Designing a minibinder for a bacterial iron-only hydrogenase system regulator

An arginine sits in the middle of this binding site, on a target strand whose backbone is open to pairing, with a helix alongside. The target is a bacterial iron-only hydrogenase system regulator, or possibly one domain of it, and the binder has 88 residues. None of these binders has been made or tested, so every structure and outcome is a computed prediction.

Target sequence: MNRRIGVIGIVIEEPRLVSEKVNAIISQHGDIVLGRMGIPRPEYQVGVVSLIIEGTTDEIGSLTGRLGNIPGVTVKSALTTKTLQKEQDHD

Starting binder: MEVEIKSIEKIVDNPDAKIYKITFTDGTIAIIGFFKNGAVLEQINNPKVRKRFEKIFNELYTAANIGDREKMKELIKRLEKILEELRQ

Here is the predicted structure of the unmutated complex.
Amino acid sequence: MNRRIGVIGIVIEEPRLVSEKVNAIISQHGDIVLGRMGIPRPEYQVGVVSLIIEGTTDEIGSLTGRLGNIPGVTVKSALTTKTLQKEQDHD
Amino acid sequence: MEVEIKSIEKIVDNPDAKIYKITFTDGTIAIIGFFKNGAVLEQINNPKVRKRFEKIFNELYTAANIGDREKMKELIKRLEKILEELRQ
Repeated sequence: MNRRIGVIGIVIEEPRLVSEKVNAIISQHGDIVLGRMGIPRPEYQVGVVSLIIEGTTDEIGSLTGRLGNIPGVTVKSALTTKTLQKEQDHD
Repeated sequence: MEVEIKSIEKIVDNPDAKIYKITFTDGTIAIIGFFKNGAVLEQINNPKVRKRFEKIFNELYTAANIGDREKMKELIKRLEKILEELRQ
């Protein structure tokens, strides 16, 4: 199965209301997450999350689609334009 | 096969930040950082390791998204206990 690699930016408005749902969805896709950073801005009632991801187009689409269906959650991604192939000379 | 913790290092431990480096028996390295401003950084590139700790991580990330500093302190202490119990 070929994979894409990239980043997903997530902005969470009113995180007290939706963060458990956001995090449950990310956890259900934990197989594709390589790294994560989160920064709260509670003075604006906003949380910001960045994910580094590697997964199939279907896995990534499921994650972004489910997050984007949550009111107050904005999701954007930047991904490789092709599916990745493992290099033979990879050490 | 079950991966186990090989070592735990607190590479930063001061009032501004706590950063852990955890090495697992399969060679996985996890970096987890907690910062005074509420930021959380995590890098684990092994899905099995990430899944094993997902419950505590979901609680940490919820508190982090909200900026709930009291809950973060509680959860960090709980994480430290879990890590020490697994290390033996």

The binder's fourth strand pairs with the target, its Val40, Glu42 and Ile44 forming backbone hydrogen bonds with target Gly38, Arg36 and Leu34. The binder's helix runs from target Asp31, past Ser27, Asn23 and Ser19, to Pro15. Each trial changes the template, meaning the best design so far, and is compared with it. Residues belong to the binder unless marked as the target's.

What does p.Ile44Ala + p.Pro47Glu do?

Result: It ranks worse, and no reliable complex is predicted. In the template, Ile44 pairs with target Leu34 and Pro47 rests against target Asp31. A glutamate might repel that aspartate, but the two changes cannot be separated.

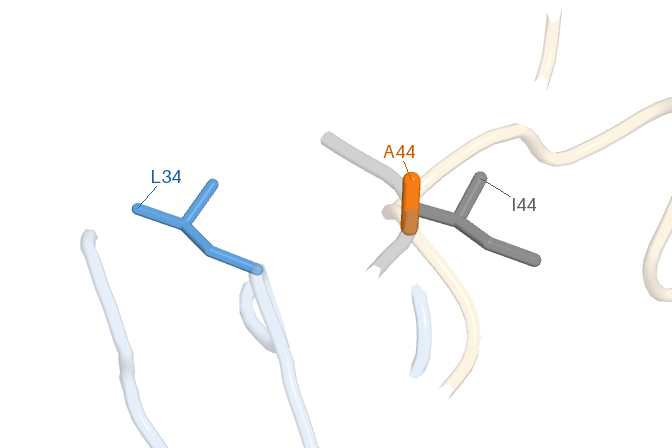
The p.Ile44Ala change beside target Leu34, with the old side chain gray, the new one orange and the target blue. Each close-up shows one of several predicted models, with close polar atoms joined by dashes; the text counts only contacts that most of the models share.

How does p.Ala39Met + p.Glu42Asp fare?

Result: It ranks far better and becomes the template. Ala39 only grazes the target, whereas methionine reaches from the binder's strand onto target Met37 and Ile39, a plausible hydrophobic match. Asp42 keeps the backbone bond to target Arg36. Tyr61 gains a hydrogen bond to that arginine's backbone, while Asn65 loses its bond to target Asn23. Either change may contribute.

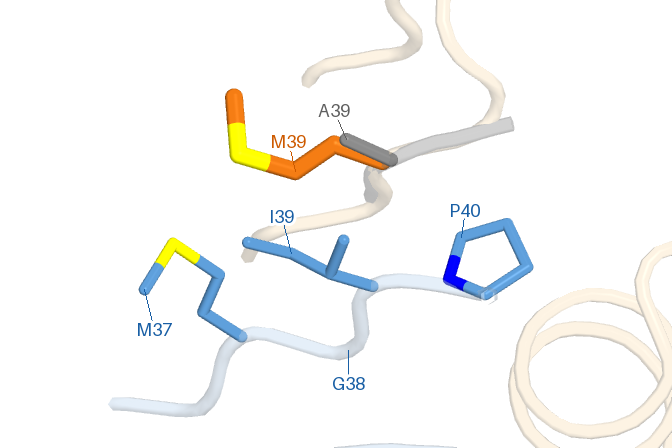
The p.Ala39Met change with target Met37, Gly38, Ile39 and Pro40.

What follows from p.Pro47Ala + p.Arg50Glu?

Result: The design ranks far worse, with no dependable placement. Arg50, in the helix, lies against target Gly30 and Val33 and donates hydrogen bonds to the backbone of target Val33 and Leu34. Glutamate cannot donate these and may be repelled by target Asp31, though losing Pro47 could also matter.

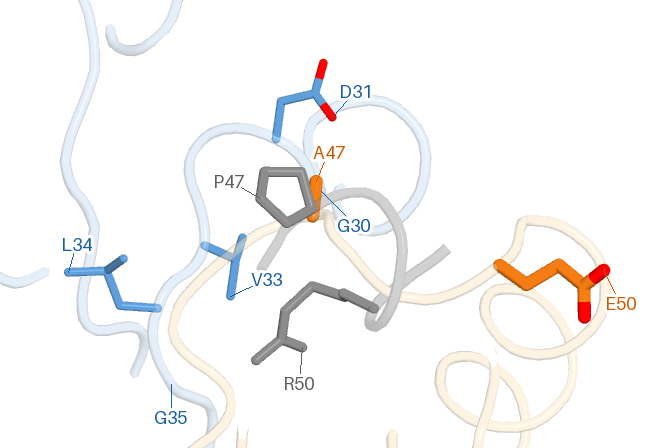
The p.Pro47Ala + p.Arg50Glu variant overlaid on the template's pose, near target Gly30, Asp31 and Val33.

And p.Met39Ile + p.Arg50Glu?

Result: This also ranks far worse, and its position on the target is uncertain. The recurring charge reversal is a natural suspect, but branched isoleucine may also fit target Met37 and Ile39 less well than flexible methionine.

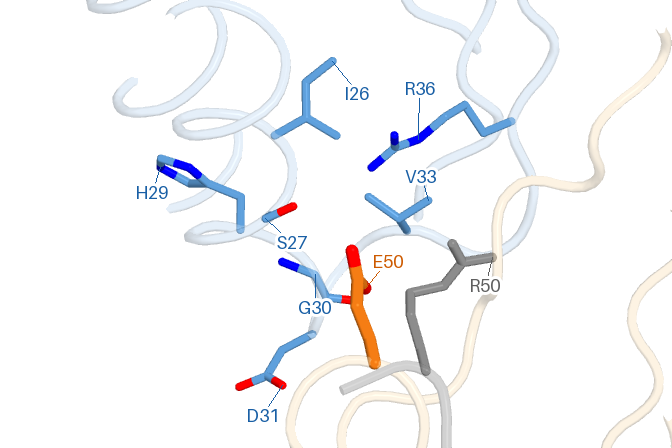
The p.Arg50Glu change overlaid on the template's pose, near target Gly30, Asp31, Val33 and Arg36.

What is the effect of p.Ala64Ser?

Result: It ranks better and is carried forward. Alanine at this helix position scarcely meets the target, but serine hydrogen-bonds to the backbone of target Gly38. Asp42 also gains a salt bridge with target Arg36. The small hydroxyl probably helps by reaching a polar backbone group with little added bulk.

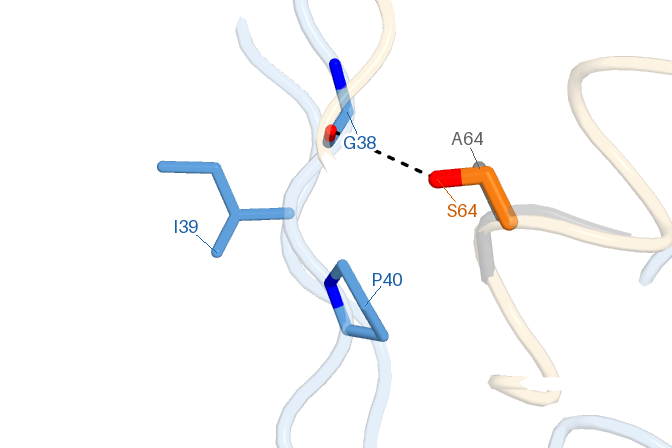
The p.Ala64Ser change beside target Gly38, Ile39 and Pro40.

Where does p.Met39Asp + p.Pro47Leu rank?

Result: Far worse than the template. Asp39 still touches target Ile39 but leaves target Met37, and Ser64 loses its hydrogen bond. Leu47 keeps the contact with target Asp31. A charge against hydrophobic side chains seems the likelier cost, although it is not isolated.

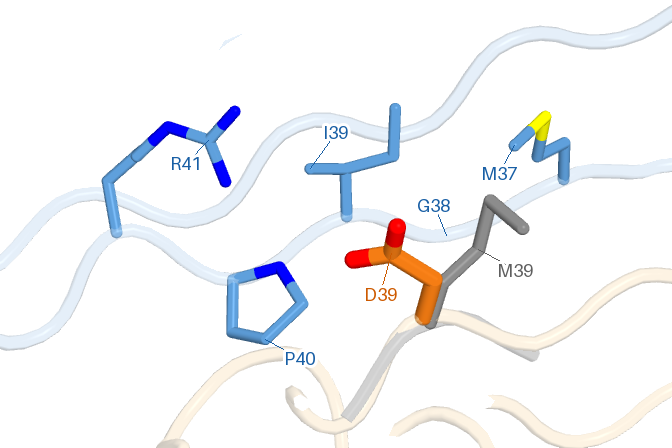
The p.Met39Asp change along target Met37 to Arg41.

What happens with p.Asn37Gln?

Result: The variant ranks far worse. Both amides at this loop position only brush target Pro40, so the contacts do not explain the drop.

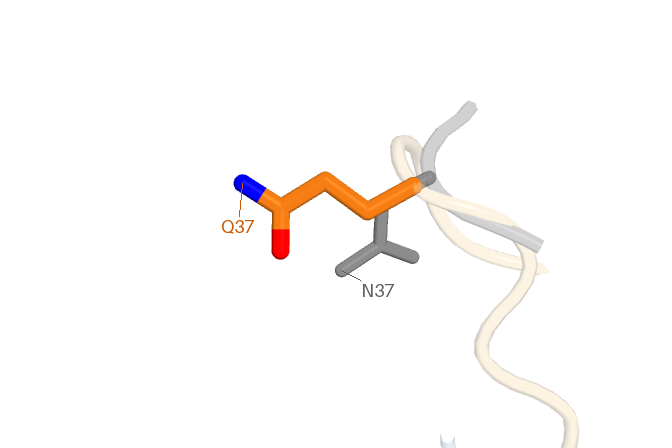
The p.Asn37Gln change, with no target residue near enough to draw.

What about p.Asn37Phe + p.Met39Leu + p.Tyr61Asp?

Result: Together they rank far worse and yield no trustworthy complex. In the template, Tyr61 lies against target Arg36 and bonds to its backbone. Aspartate lacks the ring and the reach, which may matter, but the loop and the hydrophobic contact at position 39 change too.

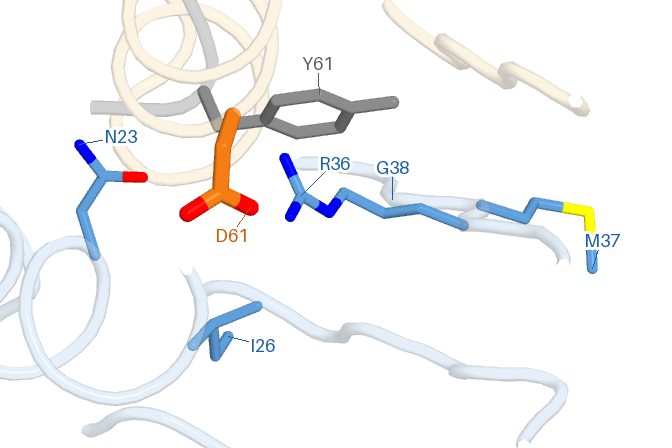
The p.Tyr61Asp change among target Asn23, Ile26, Arg36 and Met37.

How does p.Asp42Gly + p.Arg50Ser compare?

Result: It ranks far worse, and the binder cannot be placed with confidence. Glycine removes the carboxylate that pairs with target Arg36 and may loosen the strand. Serine is probably too short to reach the target backbone as Arg50 does.

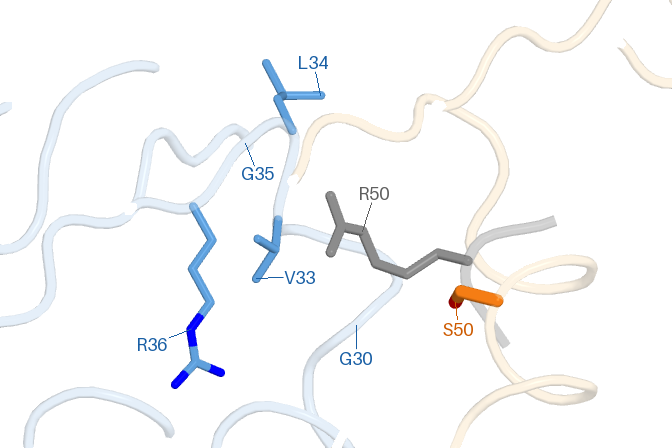
The p.Arg50Ser change near target Gly30, Val33 and Leu34.

What comes of p.Asp42Leu + p.Phe57Pro + p.Thr62Ser?

Result: This trial ranks far worse, without a reliable binding arrangement. Leucine cannot form the salt bridge to target Arg36, and serine trims a threonine that touches target Ser19 and Asn23. Phe57 hardly meets the target, but proline in mid-helix could distort the binder itself.

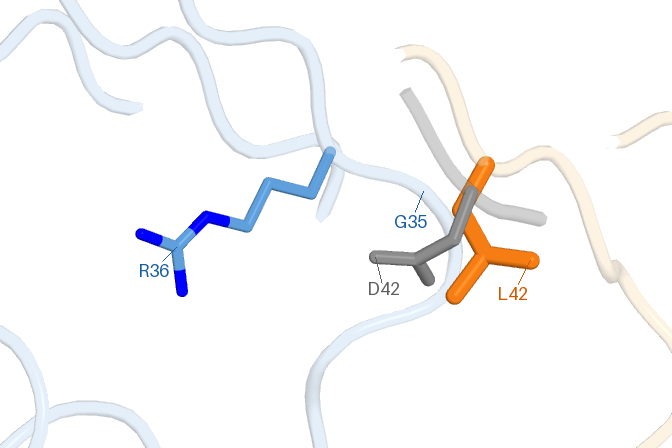
The p.Asp42Leu change beside target Gly35 and Arg36.

What does p.Asp42Ser + p.Asn58Arg bring?

Result: The pair ranks far worse. Ser42 keeps the backbone bond to target Arg36 but not the salt bridge. Arg58 trades a hydrogen bond with target Ser27 for contact with target Ala24. Although Arg50 gains a salt bridge to target Asp31, it leaves target Val33, and Ile44 unpairs from target Leu34, suggesting that this end of the interface slips.

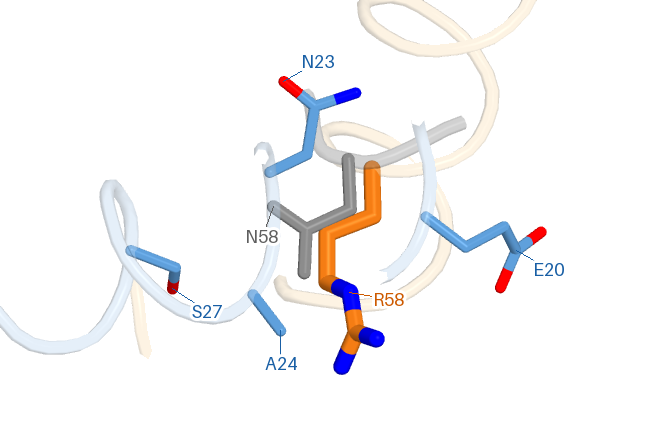
The p.Asn58Arg change facing target Glu20, Asn23, Ala24 and Ser27.

How does the design respond to p.Met39Phe + p.Asn65Ser?

Result: It ranks far worse, and the complex is uncertain. A rigid ring may not fit where methionine lies on target Met37 and Ile39. Serine may also fall short of target Ile12 and Ser19, which Asn65 reaches from the helix.

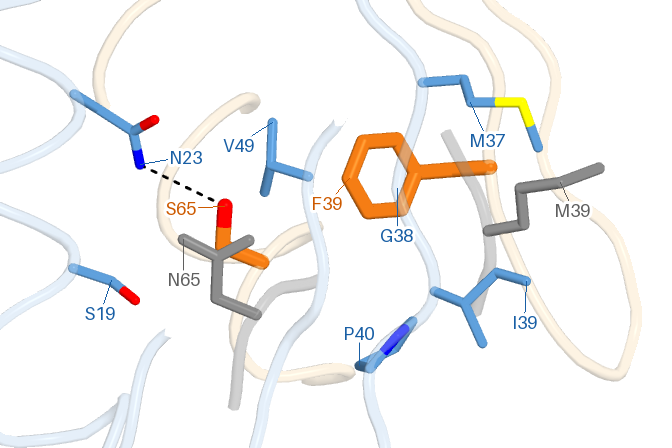
The p.Met39Phe + p.Asn65Ser changes with target Ser19, Asn23, Met37 and Ile39.

What does p.Asn65Asp do?

Result: It ranks about the same, so the template stays. Asp65 keeps asparagine's contacts, adding a hydrogen bond to target Asn23 and a salt bridge to target Arg36. Meanwhile, Asp42 loses its salt bridge and Tyr61 its hydrogen bond with that arginine, so gains and losses may cancel.

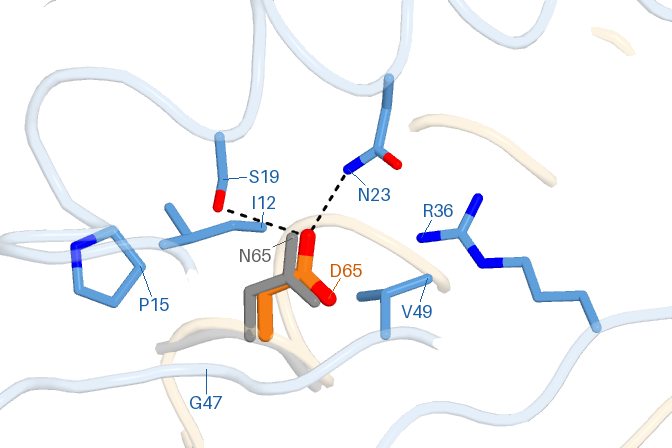
The p.Asn65Asp change among target Ile12, Ser19, Asn23 and Arg36.

And p.Val40Ile + p.Asn45Asp + p.Asn65Asp?

Result: This combination ranks better, and all three changes enter the template. Ile40 keeps the backbone pairing with target Gly38. In the loop, Asp45 settles against target Leu34, which asparagine only skims. Asp65 again takes over the salt bridge, while Asp42 now rests against target Arg36. Since p.Asn65Asp alone makes little difference, the gain presumably needs one or both of the other changes.

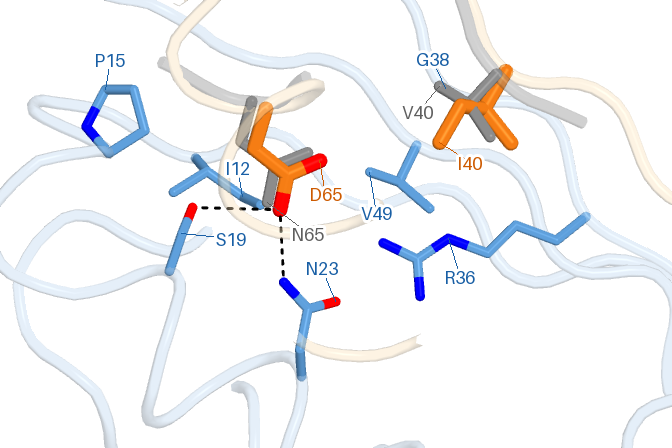
The p.Val40Ile + p.Asn65Asp changes with target Ser19, Asn23, Arg36 and Gly38.

How does p.Asp42Leu + p.Pro47Gly fare?

Result: It ranks far worse. Leu42 loses the backbone bond to target Arg36, and Gly47 has no lasting target contact. Asp45 and Arg50 also withdraw from target Leu34 and Val33. Glycine may make the helix's beginning too flexible, and leucine may suit the target arginine poorly.

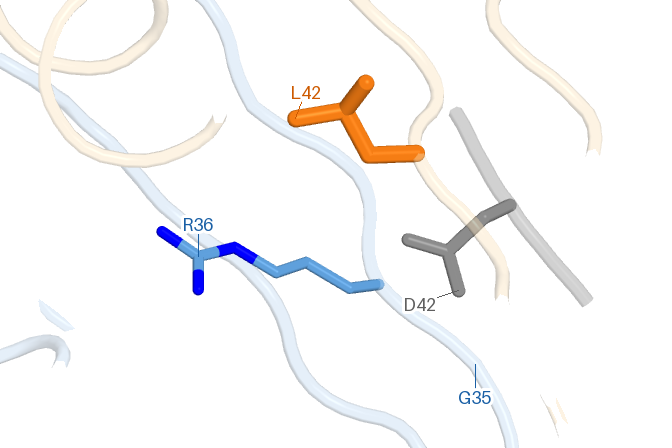
The p.Asp42Leu change next to target Gly35 and Arg36.

What follows from p.Asp42Leu + p.Tyr61Phe + p.Thr62Ser?

Result: The design ranks far worse. Leu42 retains its backbone pairing, Phe61 still lies on target Arg36, and Ser62 still bonds to target Asn23. However, positions 42 and 62 stop packing against target Arg36 and Ser19, as do Asp45 and Arg50 against target Leu34 and Val33. A generally looser fit may be responsible.

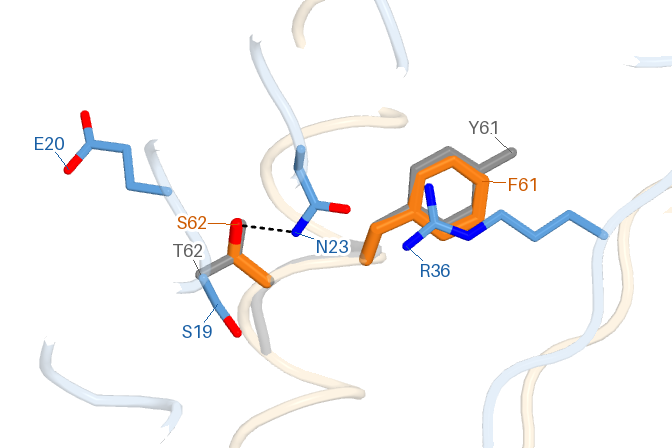
The p.Tyr61Phe + p.Thr62Ser changes with target Ser19, Glu20, Asn23 and Arg36.

Where does p.Asp42Glu + p.Arg50Lys rank?

Result: Worse, even with both charges preserved. Glu42 keeps only the backbone bond to target Arg36. Lys50 bonds to the backbone of target Gly30 and Val33 but no longer packs against the valine, and Ile44 and Asp45 lose their hold on target Leu34. Side-chain shape appears to matter as well as charge.

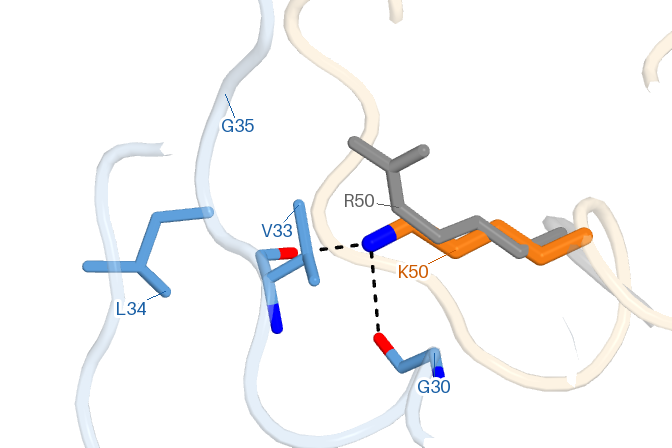
The p.Arg50Lys change near target Gly30, Val33 and Leu34.

What happens with p.Gln43Ser + p.Tyr61Leu + p.Ile66Val?

Result: The three rank far worse together. Position 43 stays marginal, Leu61 still meets target Arg36, and Val66 still meets target Pro15 and Arg16. Asp42 and Asp65 lose packing against target Arg36 and Ile12, respectively. Smaller side chains may fill the interface less well, but the contacts explain little of so large a drop.

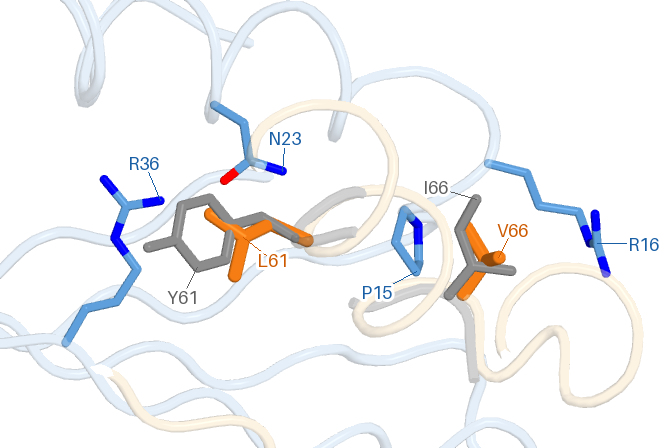
The p.Tyr61Leu + p.Ile66Val changes with target Pro15, Arg16, Asn23 and Arg36.

What about p.Leu41Tyr + p.Asp42Leu?

Result: This ranks far worse. Leu41 sits against target Met37, which tyrosine hardly touches. Leu42 keeps its backbone bond, but Ile44 and Asp45 part from target Leu34, and Pro47 leaves target Asp31, which pairs with Arg50 instead. The bulky ring, the lost aspartate or both may shift the strand.

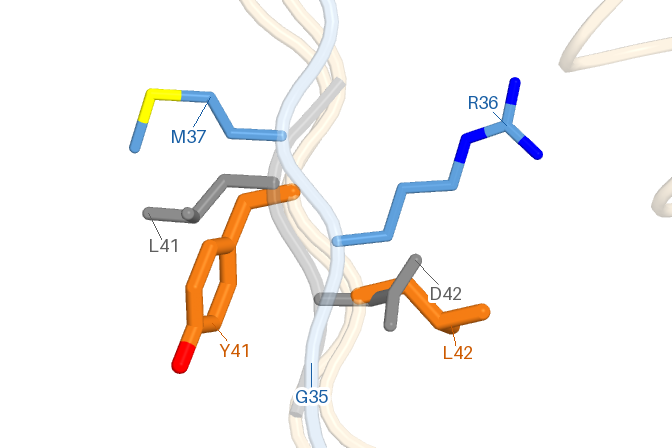
The p.Leu41Tyr + p.Asp42Leu changes along target Gly35, Arg36 and Met37.

The best design overall carries p.Ala39Met + p.Val40Ile + p.Glu42Asp + p.Asn45Asp + p.Ala64Ser + p.Asn65Asp. It ranks far better than the start, and its interface is predicted with confidence.

Final binder: MEVEIKSIEKIVDNPDAKIYKITFTDGTIAIIGFFKNGMILDQIDNPKVRKRFEKIFNELYTASDIGDREKMKELIKRLEKILEELRQ

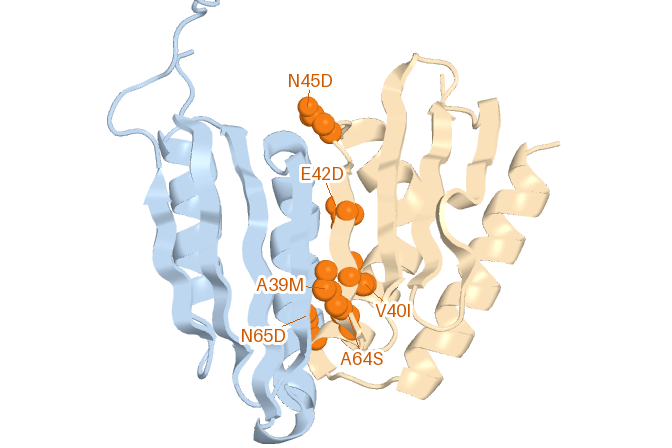
The final complex, with the target pale blue, the binder pale orange and side chains that differ from the start as orange spheres.

What does this target want from a binder?

The predictions favor a strand that pairs with the target's backbone through positions 40, 42 and 44. Along it, they favor hydrophobic Met39 and Leu41 against target Met37 and a short, acidic Asp42 beside target Arg36, followed in the loop by Asp45 on target Leu34.

On the helix, they favor Pro47 against target Asp31, a long hydrogen-bond donor in Arg50, the Tyr61 ring on target Arg36, and a small hydroxyl at position 64, the only gain traced to a single change. Polar Thr62 and Asp65 meet target Ser19 and Asn23, although asparagine at 65 ranks about as well when compared directly. Glu54 on target Ser27 and Ile66 on target Pro15 and Arg16 complete this face.

The predictions disfavor glutamine at position 37, for reasons that remain unclear. They also disfavor designs with an acid at 39, 47 or 50, an aromatic ring at 39 or 41, a mid-helix proline, or a replacement for Asp42, Pro47, Arg50 or Tyr61. Those changes all come in combinations, so their individual costs are inferred.